# Shaping a nanobody against a PemK/MazF family toxin

Here is our target, a type II toxin-antitoxin system PemK/MazF family toxin from Candidatus Microthrix sp.: MIARGRIWWTRLDKVRPAVIVSSDDVCDLEFWQIHVAPITSAAWHEDFPASVPVRLVEVSSSSYVSTLDTQLVARSHLVEHIGQLSSVEMQAVDAALRSVLGL

And here is our starting binder, a nanobody: QVKLQQSGGGLVQPGGSLRLSCAASESLTVSNLMGWYRQAPGNQRELVATIIYSGITDYADSVKGRFTISRDNAKNTVYLQMNNLEPGDTAVYYCNLQRLSSSGQLFDYWGQGTQVTVSS

In silico complex, binder last:
Amino acid sequence: MIARGRIWWTRLDKVRPAVIVSSDDVCDLEFWQIHVAPITSAAWHEDFPASVPVRLVEVSSSSYVSTLDTQLVARSHLVEHIGQLSSVEMQAVDAALRSVLGL
Amino acid sequence: QVKLQQSGGGLVQPGGSLRLSCAASESLTVSNLMGWYRQAPGNQRELVATIIYSGITDYADSVKGRFTISRDNAKNTVYLQMNNLEPGDTAVYYCNLQRLSSSGQLFDYWGQGTQVTVSS
């Protein structure tokens, strides 16, 4: 199911896990592309300034949703459904997206 | 935690074929991405092929049409069939399993590596 907060193996630069961040209304439109945010084990993100935590949503002790690296993909690039984020985790993603986008 | 046991490899002439195997110590699920990487001396490790649970594959351009990744779910094993081998395919080949846990943690597991040598 292609819906906001769902995690998919996604064909980006390589196959990576990513969270759907498009709205459910957009997800329901079969021909529209989908915005995703990759999940990364991002020790390298620790080098960023203190403001960076609003850009990276921690989903576990060593894994983050990268809201600065959102990408628009064709639905065919969503290759296999893995699971979904909790509502609490998605609220954190929502806050990070607003911060990154200046909303 | 997950152990990956590789087998296969060796020395072949150009144009030859080899089949690599990688057995996982745990059952494979939709949360697992398996693949093969290779590393020649002096180079960075590069992706060769990946396969997801449903069987969808992806390949590096340099091996398309010559290499085939496949899986046997009953044996928790992934294979790399390498045909029409070239000297440029000489490398240590590594099996990789990338797993996304139910708690959202991303793990990488690596096999021990196997040498493939294509002598000119």
């Amino acid at each position: 199911m292609i819906a906001r907060g769902r995690i998919w193996w996604t064909r980006l630069d390589k196959v990576r896990p990513a969270v759907i961040v498009s709205s459910d209304d957009v997800c329901d439109l079969e021909f529209w592309q989908i915005h995703v945010a990759p999940i990364t084990s991002a020790a390298w993100h620790e080098d960023f300034p203190a403001s960076v935590p609003v850009r990276l949503v921690e989903v576990s002790s060593s894994s983050y949703v990268s809201t600065l690296d959102t990408q628009l993909v064709a639905r065919s690039h969503l290759v296999e459904h893995i699971g979904q984020l909790s509502s609490v985790e998605m609220q954190a993603v929502d806050a990070a997206l607003r911060s990154v986008l200046g909303l | 935690q997950v152990k990956l046991q590789q087998s296969g490899g060796g020395l072949v002439q150009p144009g030859g074929s080899l089949r690599l195997s990688c057995a996982a110590s745990e059952s494979l699920t939709v949360s697992n991405l398996m693949g093969w990487y290779r590393q020649a001396p002096g180079n960075q490790r590069e992706l060769v092929a990946t396969i997801i649970y449903s069987g969808i594959t992806d390949y590096a351009d340099s091996v398309k049409g010559r290499f085939t990744i496949s899986r046997d779910n009953a044996k928790n094993t992934v294979y790399l069939q390498m045909n029409n081998l070239e000297p440029g395919d000489t490398a240590v080949y590594y099996c990789n399993l990338q797993r996304l846990s139910s708690s959202g943690q991303l793990f990488d597991y690596w096999g021990q590596g196997t040498q493939v040598t294509v002598s000119s």

Numbering runs sequentially along each chain, without an antibody scheme. Every structure and binding outcome here is computed, not measured.

The site centres on target strands bearing Trp9, Val15, Val79 and Ile82, which binder CDR1 and CDR2 cover, with the target's Arg11 and Glu80 offering charged partners. CDR3 reaches toward target Ile7, Pro17 and the serines from Ser60 to Ser63.

Every change is in the binder. We compare each mutant with the reference, the best design so far, beginning with the starting sequence.

## 1. p.Thr57Phe, p.Asp58Glu and p.Leu100Gly

With this trio, predicted binding is reduced. In the reference's CDR2, Thr57 grazes target Arg11 and Asp58 forms a salt bridge with it, while CDR3's Leu100 rests on target Ile7 and Ile82. The mutant has no reliable placement. Glycine removes a hydrophobic side chain, a plausible cost, but the longer acid or the new ring could also matter.

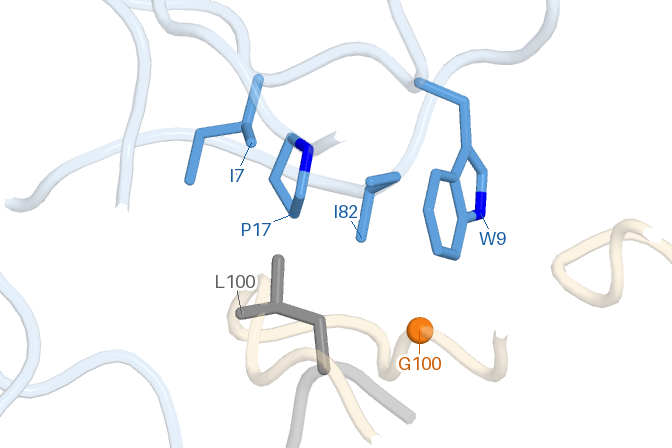
Here is p.Leu100Gly near Ile7, Pro17 and Ile82, with the old side chain gray, the new one orange and target residues blue. The close-ups each come from a single predicted structure, whose polar contacts are dashed; the discussion ignores those that don't recur across predictions.

## 2. p.Gln98Tyr and p.Leu106Thr

This CDR3 pair ranks lower than the reference. Binder Gln98 lies against target Trp9, and Leu106 contacts target Pro17 while its backbone hydrogen-bonds to Ser63. The mutant's position on the toxin is uncertain. Tyrosine may crowd Trp9, or threonine may offer Pro17 too little nonpolar surface.

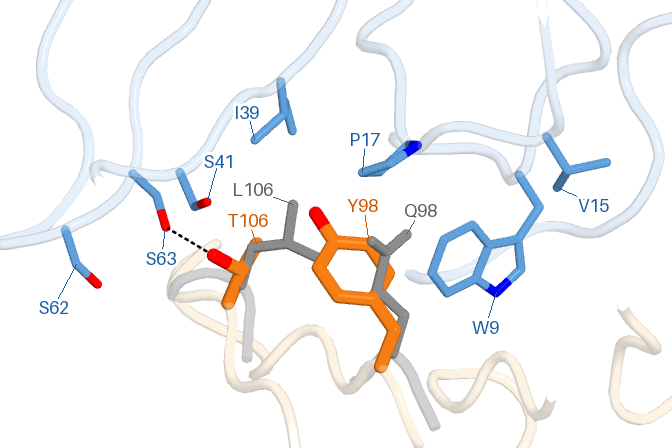
We see p.Gln98Tyr and p.Leu106Thr with target Trp9, Pro17 and Ser63.

## 3. p.Gln98Arg

Arginine alone makes predicted binding weaker. It replaces the glutamine lying on target Trp9, and no dependable complex emerges. Arginine can stack on tryptophan, but its length or charge may be awkward in this spot.

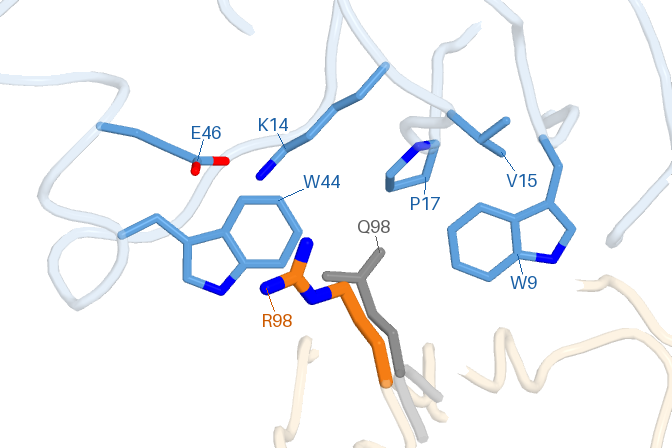
This view shows p.Gln98Arg with target Trp9, Lys14 and Val15.

## 4. p.Asn32Ala and p.Leu100Tyr

Predicted binding is reduced for this pair. CDR1's Asn32 only brushes target Trp9, whereas Leu100 fits against target Ile7 and Ile82. We cannot place the mutant with confidence. A rigid ring may fit those isoleucines poorly, although losing asparagine could also unsettle CDR1.

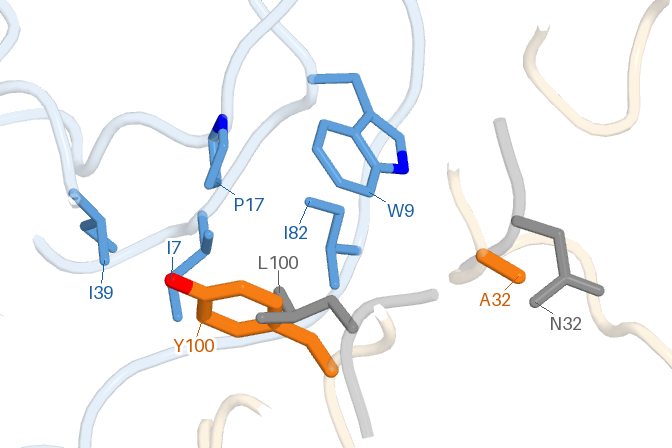
Target Ile7, Trp9 and Ile82 accompany p.Asn32Ala and p.Leu100Tyr.

## 5. p.Ser54Asp and p.Gln105Met

The mutant ranks lower. CDR2's Ser54 hydrogen-bonds to target Glu80 through both backbone and side chain, and CDR3's Gln105 touches target Ser60 and hydrogen-bonds to Ser62. The new arrangement is unresolved. Aspartate could repel Glu80, and methionine lacks glutamine's hydrogen-bonding amide, so either might be responsible.

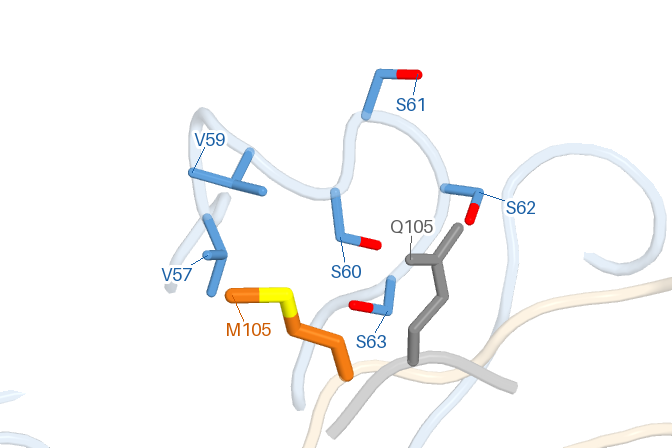
Here p.Gln105Met appears beside target Ser60 through Ser63.

## 6. p.Tyr53Phe and p.Leu100Asn

These changes give weaker predicted binding. CDR2's Tyr53 bonds to target Glu80 through its backbone, which phenylalanine could in principle preserve. Asparagine, however, puts a polar group where leucine meets target Ile7 and Ile82. That seems the likelier cost, but we have no trustworthy structure to check.

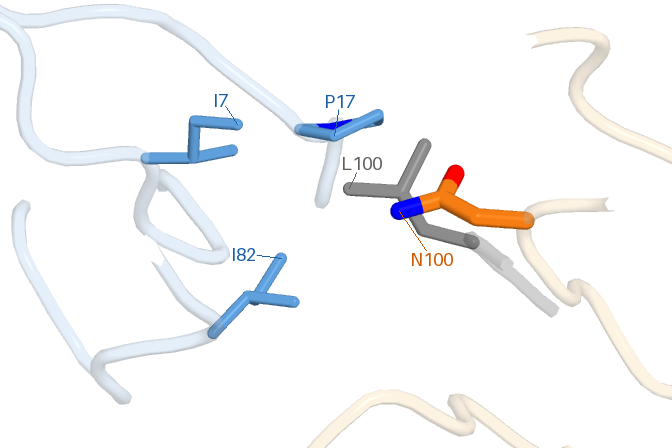
Laid onto the reference pose, p.Leu100Asn appears with target Ile7, Pro17 and Ile82.

## 7. p.Ser31His

Predicted binding is essentially unchanged. In CDR1, Ser31 skims target Trp9 and Ile82, and the larger histidine settles against Ile82. That added contact brings no clear benefit here, so we keep the starting design as the reference.

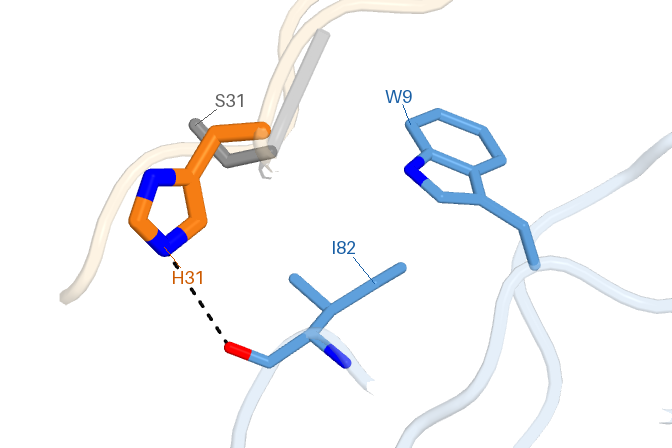
We see p.Ser31His beside target Trp9 and Ile82.

## 8. p.Ser31His and p.Gln98Asn

Together, these improve predicted binding. Binder His31 again meets target Ile82, while Asn98, shorter than glutamine, only grazes target Trp9 and Pro17. Binder Gln105 switches its hydrogen bond from target Ser62 to Ser61, and Leu106 loses its backbone bond to Ser63.

Since histidine alone is neutral, asparagine appears to make the difference, at least alongside it. The contacts do not explain the gain, though a shorter side chain may ease crowding. Both changes enter the reference.

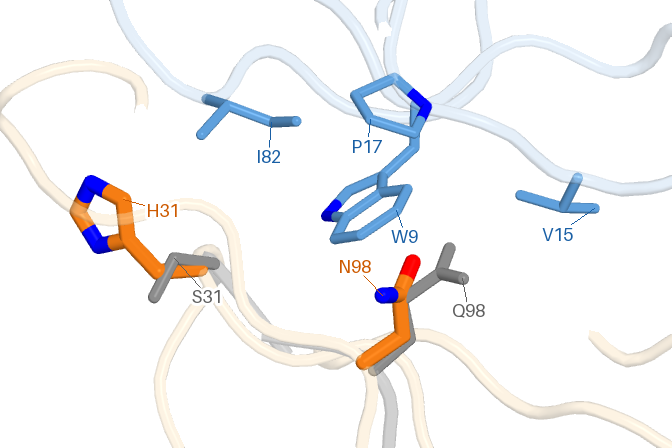
Target Trp9, Pro17 and Ile82 are drawn with p.Ser31His and p.Gln98Asn.

## 9. p.Val30Leu and p.Leu106His

Predicted binding is much weaker. CDR1's Val30 touches target Glu80 and makes a backbone hydrogen bond to Trp9, while Leu106 now rests on target Pro17 and Thr40. The mutant finds no convincing orientation. Extra bulk at 30 might displace the backbone, or a polar ring at 106 might fit badly.

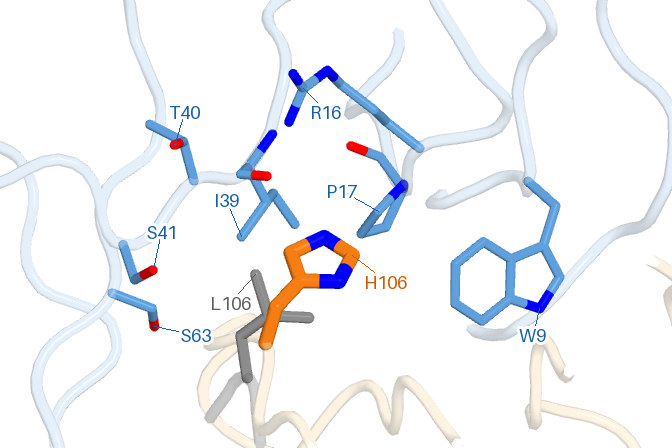
Overlaid on the reference pose, p.Leu106His appears with target Pro17, Ile39 and Thr40.

## 10. p.Ser54Asp, p.Ser103Thr and p.Gly104Ala

This combination ranks far lower. Binder Ser54 bonds to target Glu80. In CDR3, Ser103 has no lasting partner, and Gly104's backbone bonds to target Ser63. The modelled complex is too uncertain to read. Aspartate at 54 again accompanies a loss, consistent with charge repulsion, but we never see it alone.

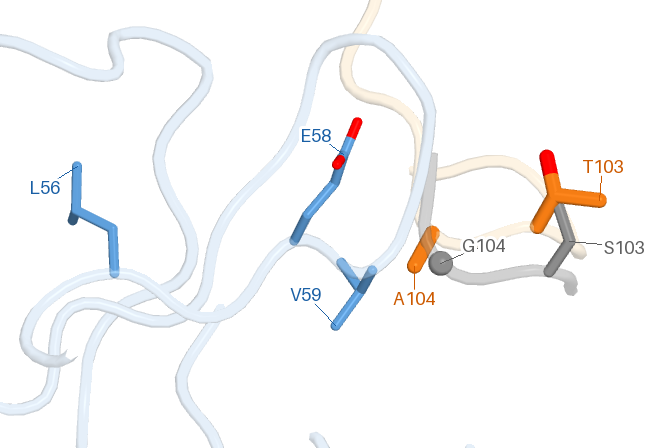
This view shows p.Ser103Thr and p.Gly104Ala with target Leu56, Glu58 and Val59.

## 11. p.Ile52Tyr

Tyrosine makes predicted binding much stronger. In CDR2, Ile52 contacts target Trp9, Val79 and Glu80, and the ring keeps these while reaching Val15. Elsewhere, binder Ile56 gains contact with target Val79, Asn98 with Trp9, and Leu100 with Pro17. Fuller coverage of this hydrophobic face apparently outweighs the lost hydrogen bonds from binder Tyr37 to target Lys14 and from Gln105 to Ser61. This mutant becomes the reference.

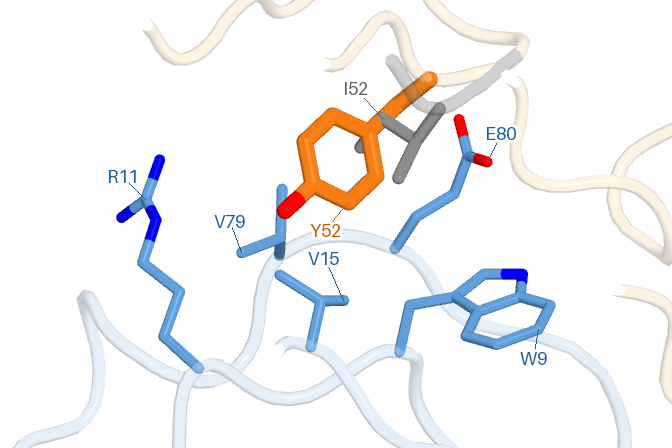
Here is p.Ile52Tyr among target Trp9, Val15, Val79 and Glu80.

## 12. p.Tyr52Thr, p.Asn98Leu and p.Leu106Arg

Predicted binding is sharply reduced. Binder Thr52 hydrogen-bonds to target Glu80 but gives up tyrosine's packing, while Leu98 keeps contact with Trp9. Arg106 retains target Ile39 and Thr40 and bonds to Ser63 through its backbone, but leaves Pro17.

Binder Tyr53 also loses its bond to Glu80, and Leu100 leaves Ile7. Gains for binder Tyr37 and Leu47 at target Lys14, and Asp58 at Val15, fail to compensate. Lost hydrophobic packing is a likely cause, though we cannot single out one change.

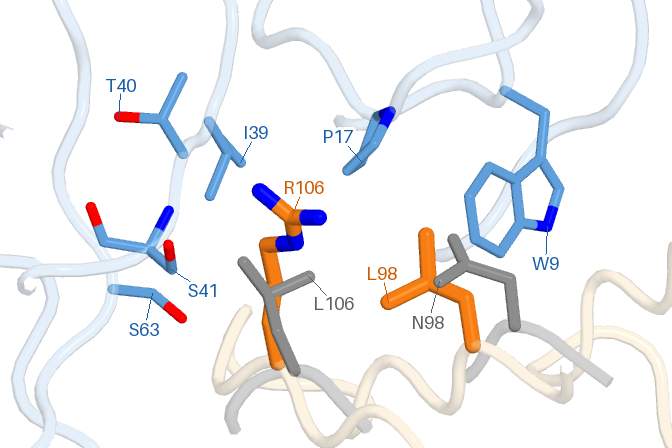
We see p.Asn98Leu and p.Leu106Arg with target Trp9, Pro17, Ile39 and Thr40.

## 13. p.His31Phe

On its own, phenylalanine ranks far lower. Binder His31 leans on target Ile82, seemingly a good partner for a hydrophobic ring, yet the mutant has no credible fit. The contacts do not tell us why. Serine and histidine are both tolerated, so polarity or size may matter.

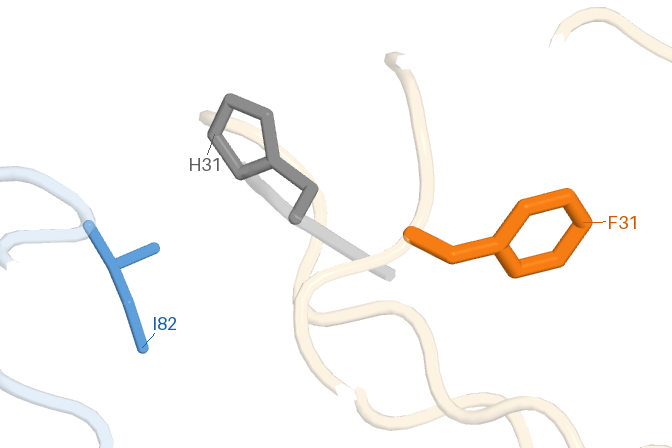
Superimposed on the reference pose, p.His31Phe appears beside target Ile82.

## 14. p.Leu33Asp

This single change greatly weakens predicted binding. CDR1's Leu33 sits against target Trp9 and Val15, and with aspartate the binder cannot be reliably positioned. We infer that it loses hydrophobic contact and faces the cost of burying a charge.

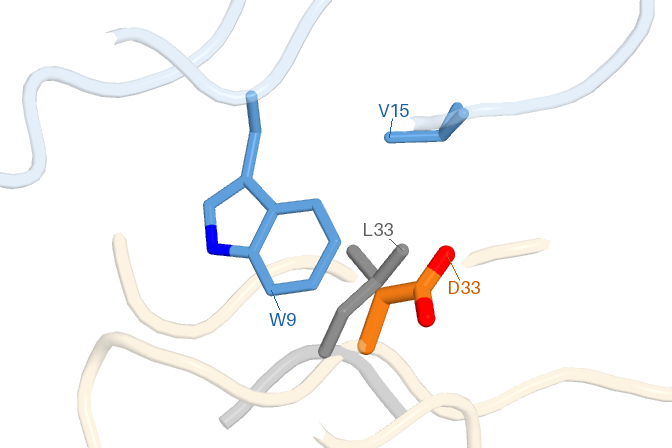
Target Trp9 and Val15 are shown with p.Leu33Asp.

## 15. p.Leu33Phe, p.Asp58Ser and p.Gln105Phe

The trio ranks far below the reference. Binder Phe33 keeps leucine's partners, target Trp9 and Val15, but Ser58 loses the salt bridge to Arg11. Phe105 trades glutamine's light contact with target Ser60 through Ser63 for packing and a backbone bond at Ser41.

The whole binder shifts. Its Leu100 and Leu106 reach target Trp9, and Ser102 pairs backbones with Ser60, but His31 leaves Ile82, Tyr52 leaves Val15, and Asn98 leaves Trp9. The missing salt bridge and the added bulk could each contribute.

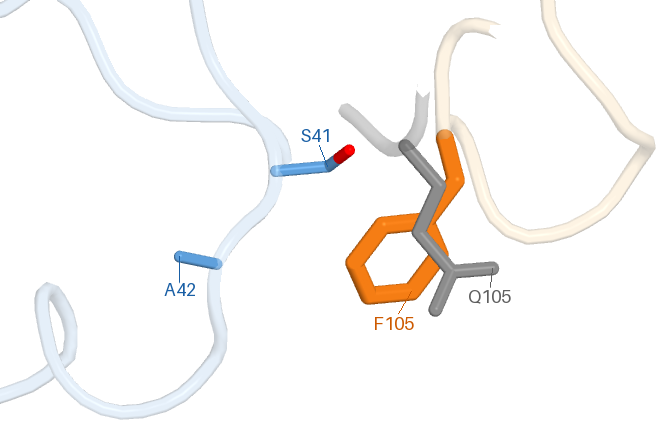
With the old binder laid onto the new pose, p.Gln105Phe appears near target Ser41 and Ala42.

## 16. p.Tyr52Val, p.Ser103Ala and p.Gly104Asn

Predicted binding is improved. Binder Val52 keeps target Trp9, Val79 and Glu80 but gives up Val15, which binder Asp58 now touches. Ala103, like serine, only skims target Val59 and Ser60. Asn104 keeps glycine's backbone bond to Ser60, drops the one to Ser63, and adds packing on Val59 and a hydrogen bond to target Glu89.

Binder Gln105 regains its bond to Ser62, and Leu106 swaps packing on Ser63 for a backbone bond. Asn98 and Leu100 lose contact with Trp9 and Pro17, respectively. Asparagine's reach is an attractive explanation, but no mutant isolates it. All three changes enter the reference.

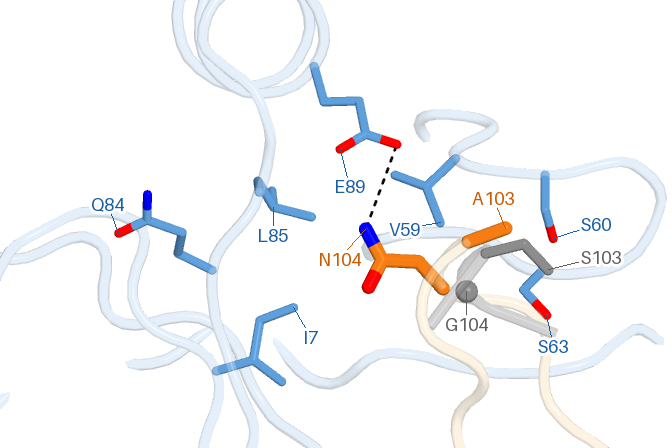
Here are p.Ser103Ala and p.Gly104Asn with target Val59, Ser60 and Glu89.

## What this target wants

Mutant 16 is our best design, ranking far higher than the start, with a confidently predicted interface. It carries p.Ser31His, p.Ile52Val, p.Gln98Asn, p.Ser103Ala and p.Gly104Asn.

Its sequence is: QVKLQQSGGGLVQPGGSLRLSCAASESLTVHNLMGWYRQAPGNQRELVATIVYSGITDYADSVKGRFTISRDNAKNTVYLQMNNLEPGDTAVYYCNLNRLSSANQLFDYWGQGTQVTVSS

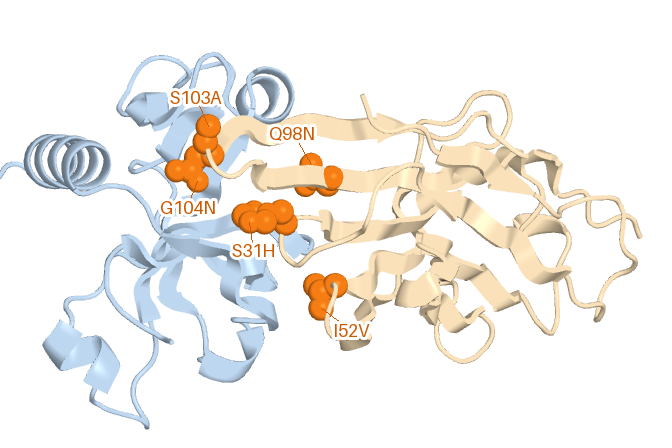
The final complex shows the target in pale blue, the binder in pale orange and side chains differing from the start as orange spheres.

The predictions favor hydrophobic cover for the target's strands. Binder Leu33 serves Trp9 and Val15, and position 52 needs to pack on Trp9 and Val79, as tyrosine and valine both do. Leucines at binder 100 and 106 cover Ile7, Ile82, Pro17 and Ile39. Every mutant replacing either ranks lower, though always with other changes present.

Around that core, they favor matched polar groups: binder Ser54 and the Tyr53 backbone at target Glu80, Asp58 at Arg11, and Gln105 at the serines. The Val30 backbone bonds to target Trp9. A short amide suits binder 98 alongside His31, and Asn104 reaches target Glu89 in the best combination.

The clearest things to avoid in the binder are aspartate at 33, phenylalanine at 31 and arginine at 98, each of which reduces predicted binding alone. With less certainty, the predictions also discourage an acid facing target Glu80 and the loss of the salt bridge to Arg11.